The surface this nanobody covers is a helical patch of a bacterial YlxR domain-containing protein, where hydrophobic side chains lie among glutamines and charged residues. Every structure and outcome here is computed, and none comes from a measurement.

Target sequence: MGAKKGPRPKHVPQRTCVGCREVLAKRGLIRIVRTDGGVQLDKTGKLAGRGAYLHDKRSCWEKAIQRGSLARNLKIELTETDQANLIKWMDELPAEDGSTGA

Starting nanobody: QVQLVETGGGLVQPGGSLRLSCTASGFLIRAFIMNWVRQAPGKGLEWLSRINGLSGSTKYADSVKGRFTISRDNAKNTLYLQMNSLQPDDTAVYFCARGHDDDNTDPDEFDSWGQGTQVTVSS

Computed backbone of the complex, before any changes:
Amino acid sequence: MGAKKGPRPKHVPQRTCVGCREVLAKRGLIRIVRTDGGVQLDKTGKLAGRGAYLHDKRSCWEKAIQRGSLARNLKIELTETDQANLIKWMDELPAEDGSTGA
Amino acid sequence: QVQLVETGGGLVQPGGSLRLSCTASGFLIRAFIMNWVRQAPGKGLEWLSRINGLSGSTKYADSVKGRFTISRDNAKNTLYLQMNSLQPDDTAVYFCARGHDDDNTDPDEFDSWGQGTQVTVSS
């Protein structure tokens, strides 16, 4: 098809959720940052360091922790302390609606 | 530094019960999929059961369903296998192993193993 000059695209940053692997706009994603002291929850998006993103839903966190995709994306090994913190933060997420049906 | 240590094996009569324990160090069992696997004399590895540490969901091989129960105590970082109605065919070395996927029961995919504990069912 011929090139048609449409409206200039909006610059929308996109990130992959390391749990479900979907590429989405950053809206609804929680950033986890690797630091020298372990992983941290980056509530502002402004912490320096290598980051990974997760949806704010438990199923994404479970996959990222258990399958190791968070550790791989951050290029670290998760310590017991990191694991405990990640589980704590996952447990603080709002309950998922489990009635989405078939 | 990841380590799994099984205990609780022994000699039991047919129809008897045993509870196996597996204590983990270097990682939290709640963060992973924990599995029980056995190896009967002269046989290959047989996957038996797993528990998802985060969801608590369980699955069992048909050969043990209804007789064996997997559970854990997150505070003690310990996995359990309650084995009831034991028969001579249950004689084996029993291992716990760390996995990463609810639906992957292939022992080749487990990345940490204990040394195993012997269970012998004999009259």

Numbering runs sequentially along each chain, without an antibody scheme. Each variant is compared with the parent sequence, the best design so far. Changes are always in the binder, whose binding loops are CDR1, CDR2 and CDR3.

## Variant 1

Q: Is predicted binding stronger or weaker with L28R/L54R?

A: Much weaker. In the parent sequence, CDR1's L28 rests against target E80, Q83 and A84, and CDR2's L54 against target E62, Q66, I87 and M90. With two arginines, the binder cannot be placed reliably. Charge probably suits these sites poorly, though neither change can be blamed alone.

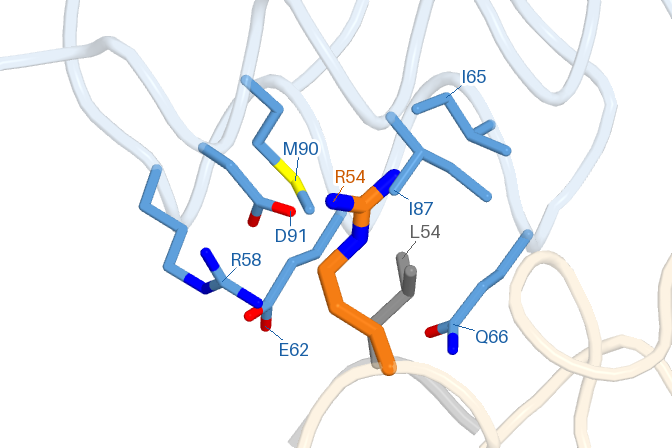
L54R laid onto the parent's pose near target E62, Q66, I87 and M90, with the old side chain gray, the new one orange and target residues blue. The close-ups each come from a single predicted structure, whose polar contacts are dashed; the discussion ignores those that don't recur across predictions.

## Variant 2

Q: Up, down or flat: modelled binding after L28M?

A: Down. Methionine keeps the backbone hydrogen bond to target Q83 and reaches target I87, but leaves target E80, which also loses its backbone bonds from binder G26 and F27. Branched leucine may seat this loop better.

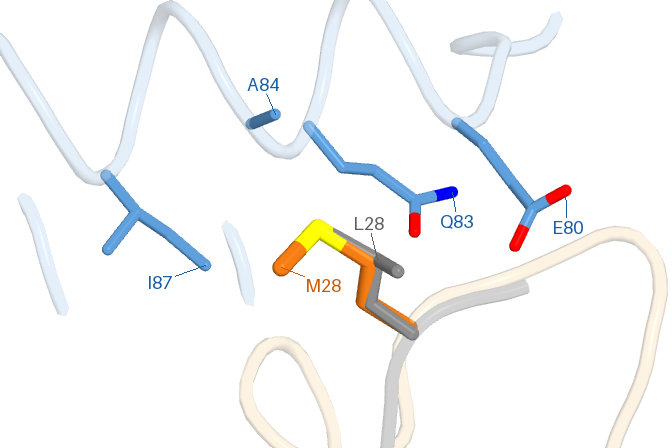
L28M beside target E80, Q83, A84 and I87.

## Variant 3

Q: Does R30F/L54K hurt or help predicted binding?

A: It hurts badly, leaving no dependable pose. CDR1's R30 lies against target I87 and forms a salt bridge with target D91, which phenylalanine cannot do. Lysine meanwhile brings charge to L54's partly hydrophobic site. Either change could be responsible.

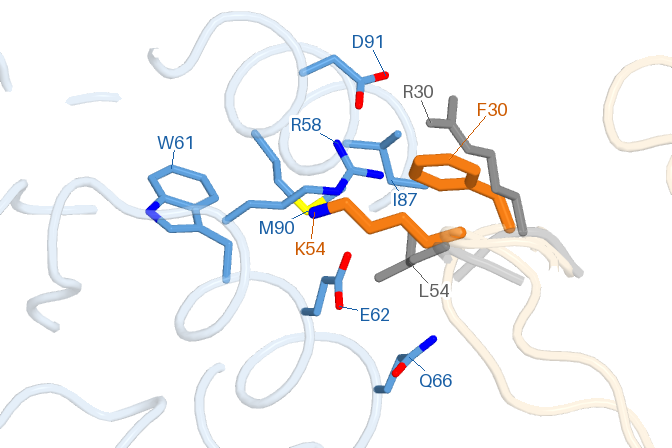
R30F/L54K overlaid on the parent's pose, with target E62, I87, M90 and D91.

## Variant 4

Q: Can F27Y/D101R be expected to out-bind the parent sequence?

A: Yes, it can, and both changes are carried forward. CDR1's Y27 keeps the backbone bond to target E80. In CDR3, R101 trades a salt bridge with target R67 for packing against it, despite their like charges. That packing may outweigh the repulsion, but the gain belongs to the pair.

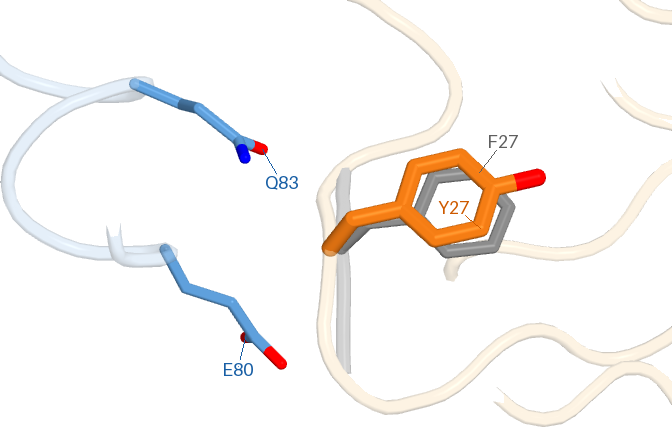
F27Y near target E80 and Q83.

## Variant 5

Q: How does predicted affinity respond to I33T?

A: It falls. Both isoleucine and threonine only graze target Q66 from this CDR1 position, so the contacts do not explain the loss.

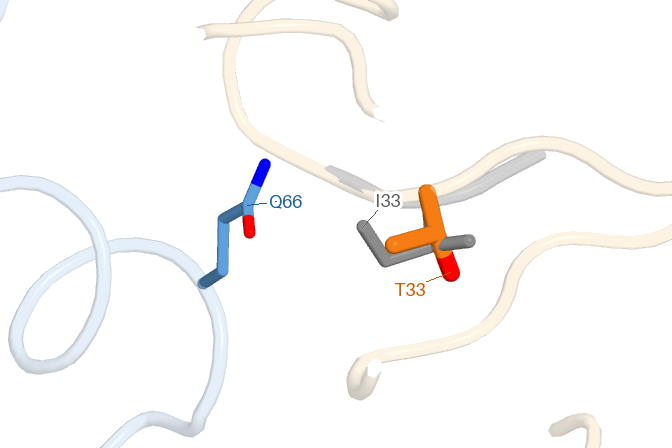
I33T beside target Q66.

## Variant 6

Q: Which word fits modelled binding with F32V: stronger or weaker?

A: Weaker. CDR1's F32 lies against target Q66, which valine hardly reaches. The ring probably offers the glutamine a broad face that a short side chain cannot.

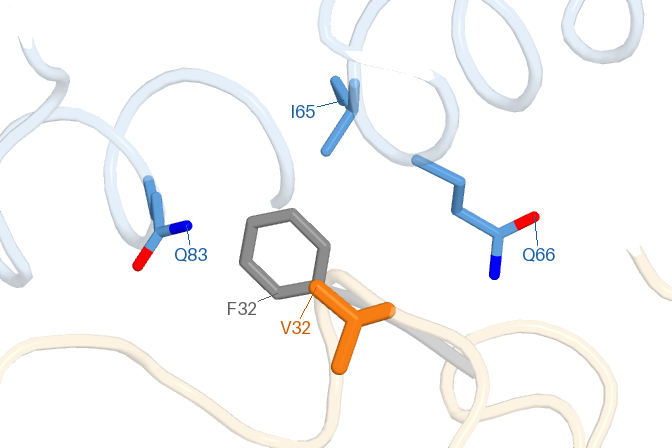
F32V with target I65, Q66 and Q83.

## Variant 7

Q: Does predicted binding go up, go down or stay flat after Y27D/L28S?

A: Far down, and no convincing pose emerges. Aspartate puts negative charge where Y27's backbone bonds to acidic target E80, while serine lacks the bulk L28 sets against that helix. Both are plausible causes.

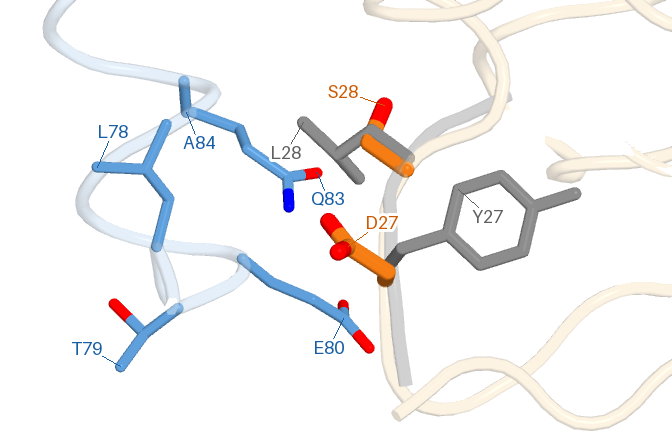
Y27D/L28S laid onto the parent's pose near target E80, Q83 and A84.

## Variant 8

Q: Is D108G expected to hurt or help binding?

A: It helps, and joins the parent sequence. This CDR3 position has no consistent target contact before or after. Removing a charge or freeing the loop might matter, but the contacts cannot say.

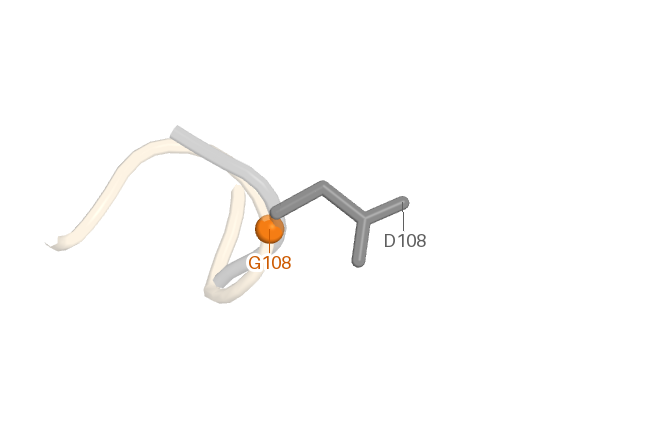
D108G, with no target residue close enough to draw.

## Variant 9

Q: Can G26D/R101H out-bind the parent sequence in the predictions?

A: No, it falls short. H101 still lies against target R67 and replaces the like-charge pairing with a hydrogen bond. In CDR1, however, D26 loses glycine's backbone bond to target E80 and only brushes it. Repulsion between these acids is a possible cause, though this pair does not isolate it.

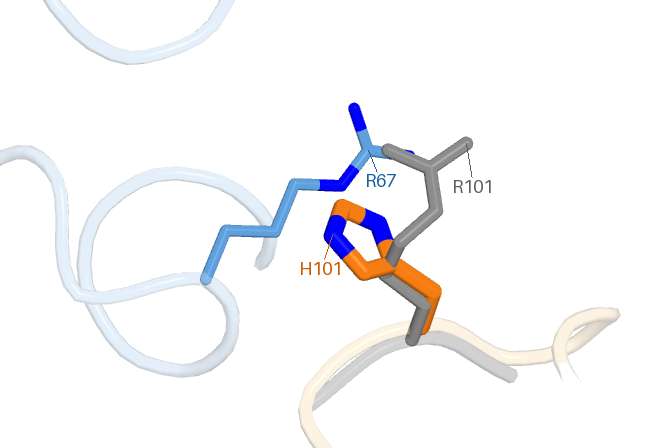
R101H beside target R67.

## Variant 10

Q: What happens to predicted affinity with T58I?

A: It rises, and the change is kept. Neither residue makes lasting target contact from this CDR2 position. Elsewhere, binder A31 gains a backbone hydrogen bond to target Q66, and binder L54 gains contact with target I65, suggesting an indirect effect on how the loops sit.

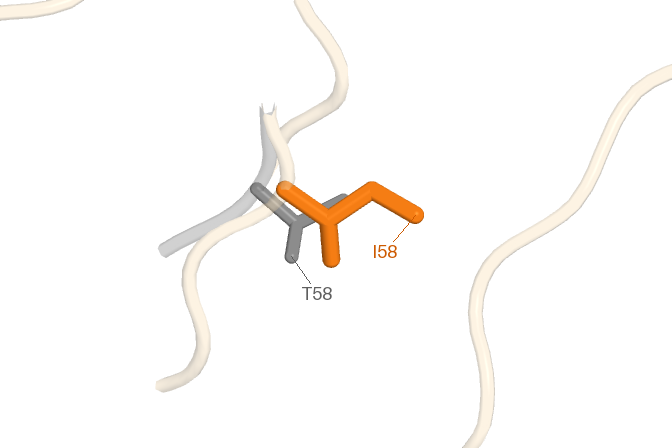
T58I, with no target residue near enough to show.

## Variant 11

Q: Stronger or weaker: computed binding with N52H?

A: Much weaker. This CDR2 histidine keeps asparagine's hydrogen bond to target Q66 and adds packing there. Yet binder A31 loses its bond to that glutamine, and binder L54 loses target I65 and Q66. The larger ring appears to crowd out its neighbours.

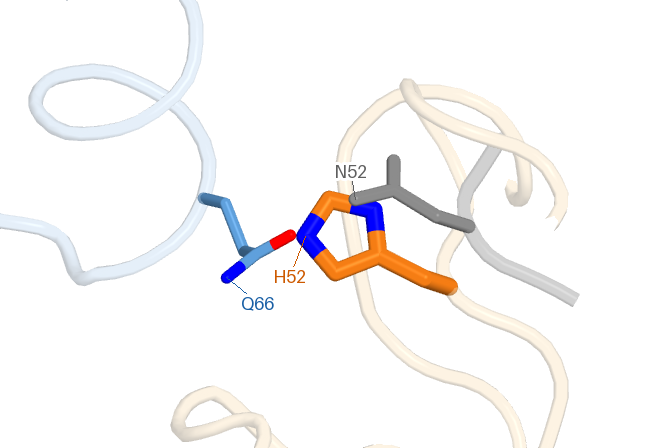
N52H beside target Q66.

## Variant 12

Q: Up, down or flat: expected binding after Y27R/R30Y?

A: Sharply down, with no trustworthy pose. The parent's Y27 bonds to target E80 through its backbone, and its R30 pairs with target D91. Tyrosine cannot form that salt bridge, and an arginine elsewhere in CDR1 apparently does not compensate, though either change may contribute.

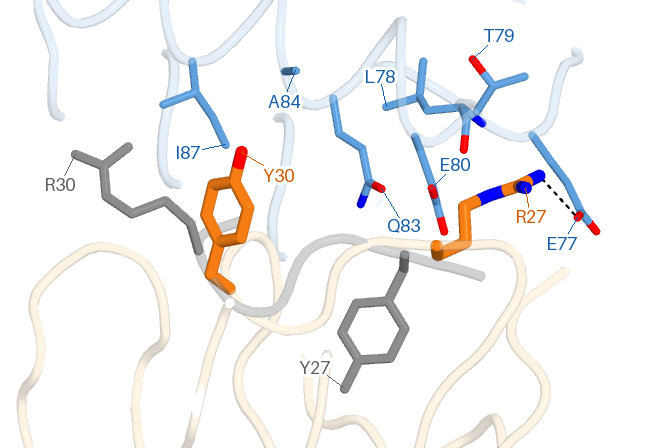
Y27R/R30Y with target E80, Q83, A84 and I87.

## Variant 13

Q: Does R30W hurt or help modelled binding?

A: It hurts greatly. The salt bridge to target D91 disappears, and tryptophan only skims target I87. The pose shifts, costing binder A31 its bond to target Q66 and binder L54 its contact with target I65. Arginine's reach and charge seem to anchor this edge.

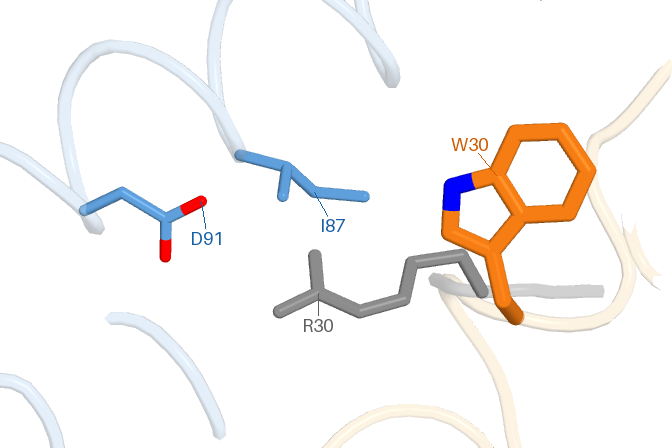
R30W near target I87 and D91.

## Variant 14

Q: Is L54K predicted to out-bind the parent sequence?

A: No, it falls far short. Leucine nestles among target E62, I65, Q66, I87 and M90, and lysine alone is enough to leave the pose uncertain. Burying a charge here probably costs more than the nearby glutamate repays, consistent with both earlier variants at this position.

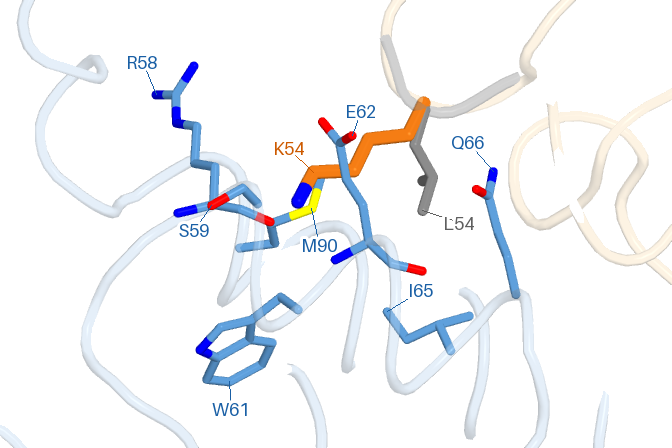
L54K overlaid on the parent's pose, with target E62, I65, Q66 and M90.

## Variant 15

Q: How does D103S affect predicted affinity?

A: It holds about steady, and the parent sequence stays. CDR3's D103 only grazes target R67, and serine makes no persistent contact, so there seems little to lose.

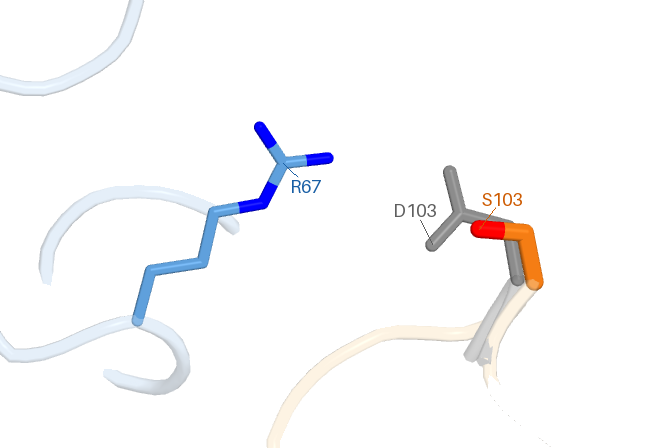
D103S near target R67.

## Variant 16

Q: Is modelled binding stronger or weaker with F32T?

A: Much weaker. Like valine, threonine scarcely reaches target Q66, and binder A31's backbone bond to that glutamine also goes. Both results suggest that the ring's bulk matters.

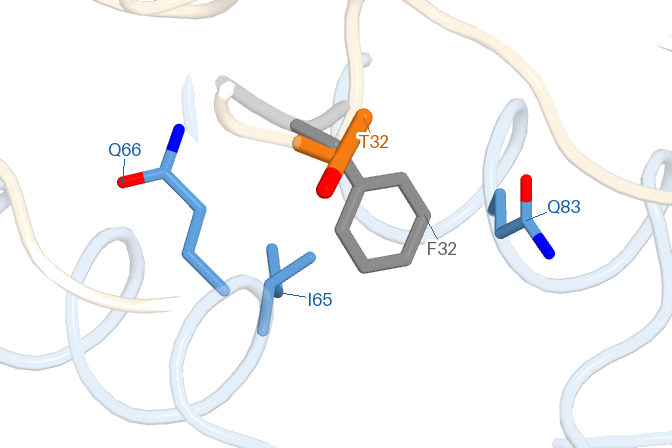
F32T with target I65, Q66 and Q83.

## Variant 17

Q: Where does L28E leave predicted binding: up, down or flat?

A: Far down. Glutamate keeps the backbone bond to target Q83 but loses leucine's packing and sits near negatively charged target E80, probably repelling it. Binder G26 loses its bond to target E80, while binder A31 and I33 lose their hold on target Q66.

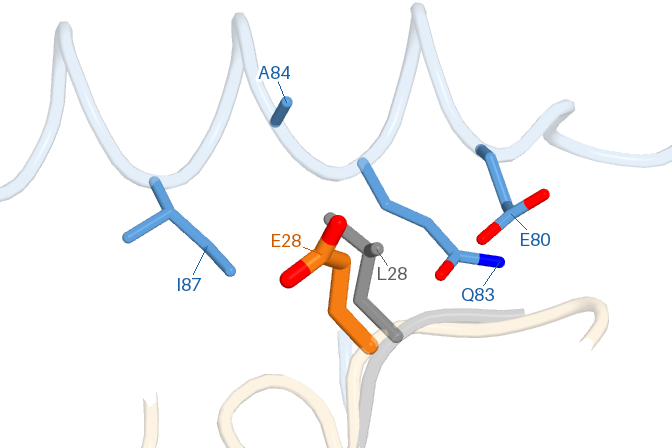
L28E beside target E80, Q83, A84 and I87.

## Variant 18

Q: Does A31V hurt or help computed binding?

A: It hurts. This CDR1 valine keeps alanine's contacts with target Q66 and Q83 and adds target I87, but binder L54 loses target I65 and I87. The extra bulk seems to compete with the leucine for space.

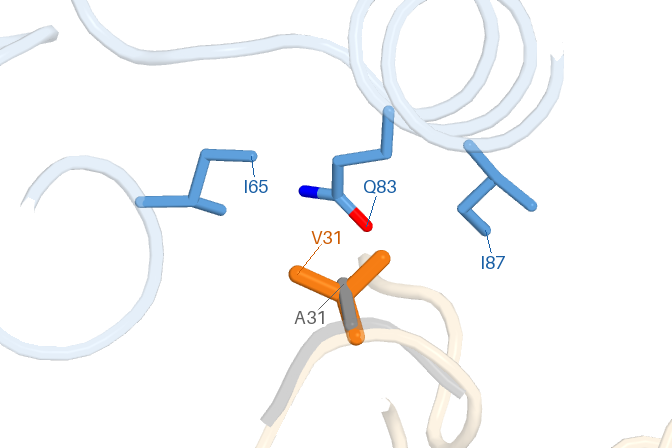
A31V with target I65, Q83 and I87.

## Variant 19

Q: Can G26D alone be expected to out-bind the parent sequence?

A: No, it falls short. The backbone bond to target E80 survives, but the two acids now sit close together. Binder F32 trades target Q66 for Q83, and binder A31 loses its bond to target Q66. Repulsion would fit both variants carrying G26D, as would losing glycine's flexibility.

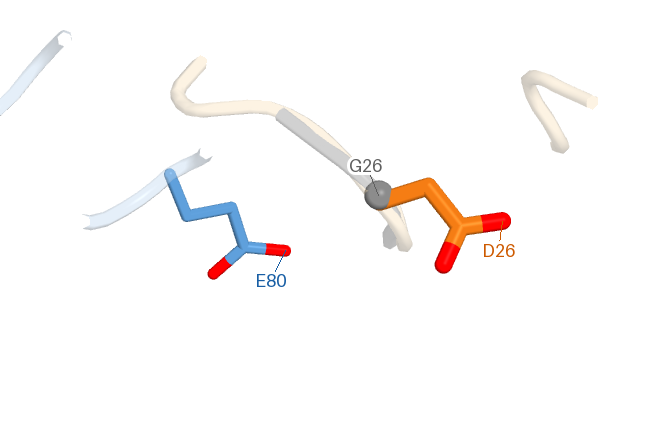
G26D beside target E80.

## What the predictions favor

The best design carries F27Y/T58I/D101R/D108G. It is predicted to bind far better than the start, with a confidently modelled interface.

Final sequence: QVQLVETGGGLVQPGGSLRLSCTASGYLIRAFIMNWVRQAPGKGLEWLSRINGLSGSIKYADSVKGRFTISRDNAKNTLYLQMNSLQPDDTAVYFCARGHRDDNTDPGEFDSWGQGTQVTVSS

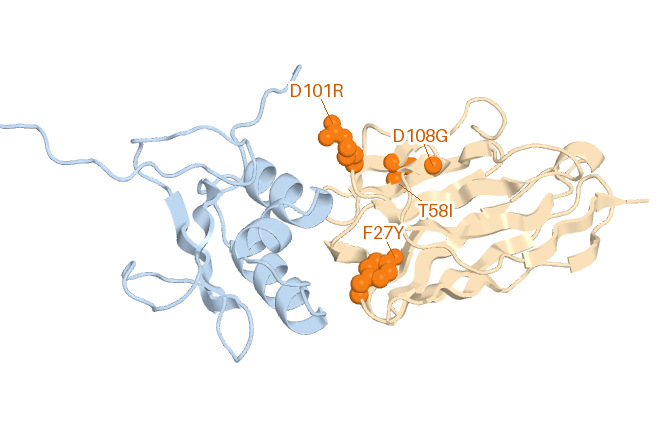
The whole final complex, with the target pale blue, the binder pale orange and the side chains of F27Y/T58I/D101R/D108G as orange spheres.

The predictions favor two leucine anchors: binder L28 against target E80, Q83 and A84, and binder L54 among target I65, I87 and M90. They also favor arginine at binder position 30, reaching target D91. Around target Q66, they favor a close-fitting set of binder residues: small A31, aromatic F32, hydrophobic I33 and compact, hydrogen-bonding N52, with H100 bonding to the glutamine's backbone.

Binder Y27 and R101 are favored as a pair, and I58 and G108 are favored without steady target contact. The changes to avoid, by these predictions, are charge at either leucine anchor, acids near target E80, aromatics in place of R30, small replacements for F32, and extra bulk at binder positions 31 and 52.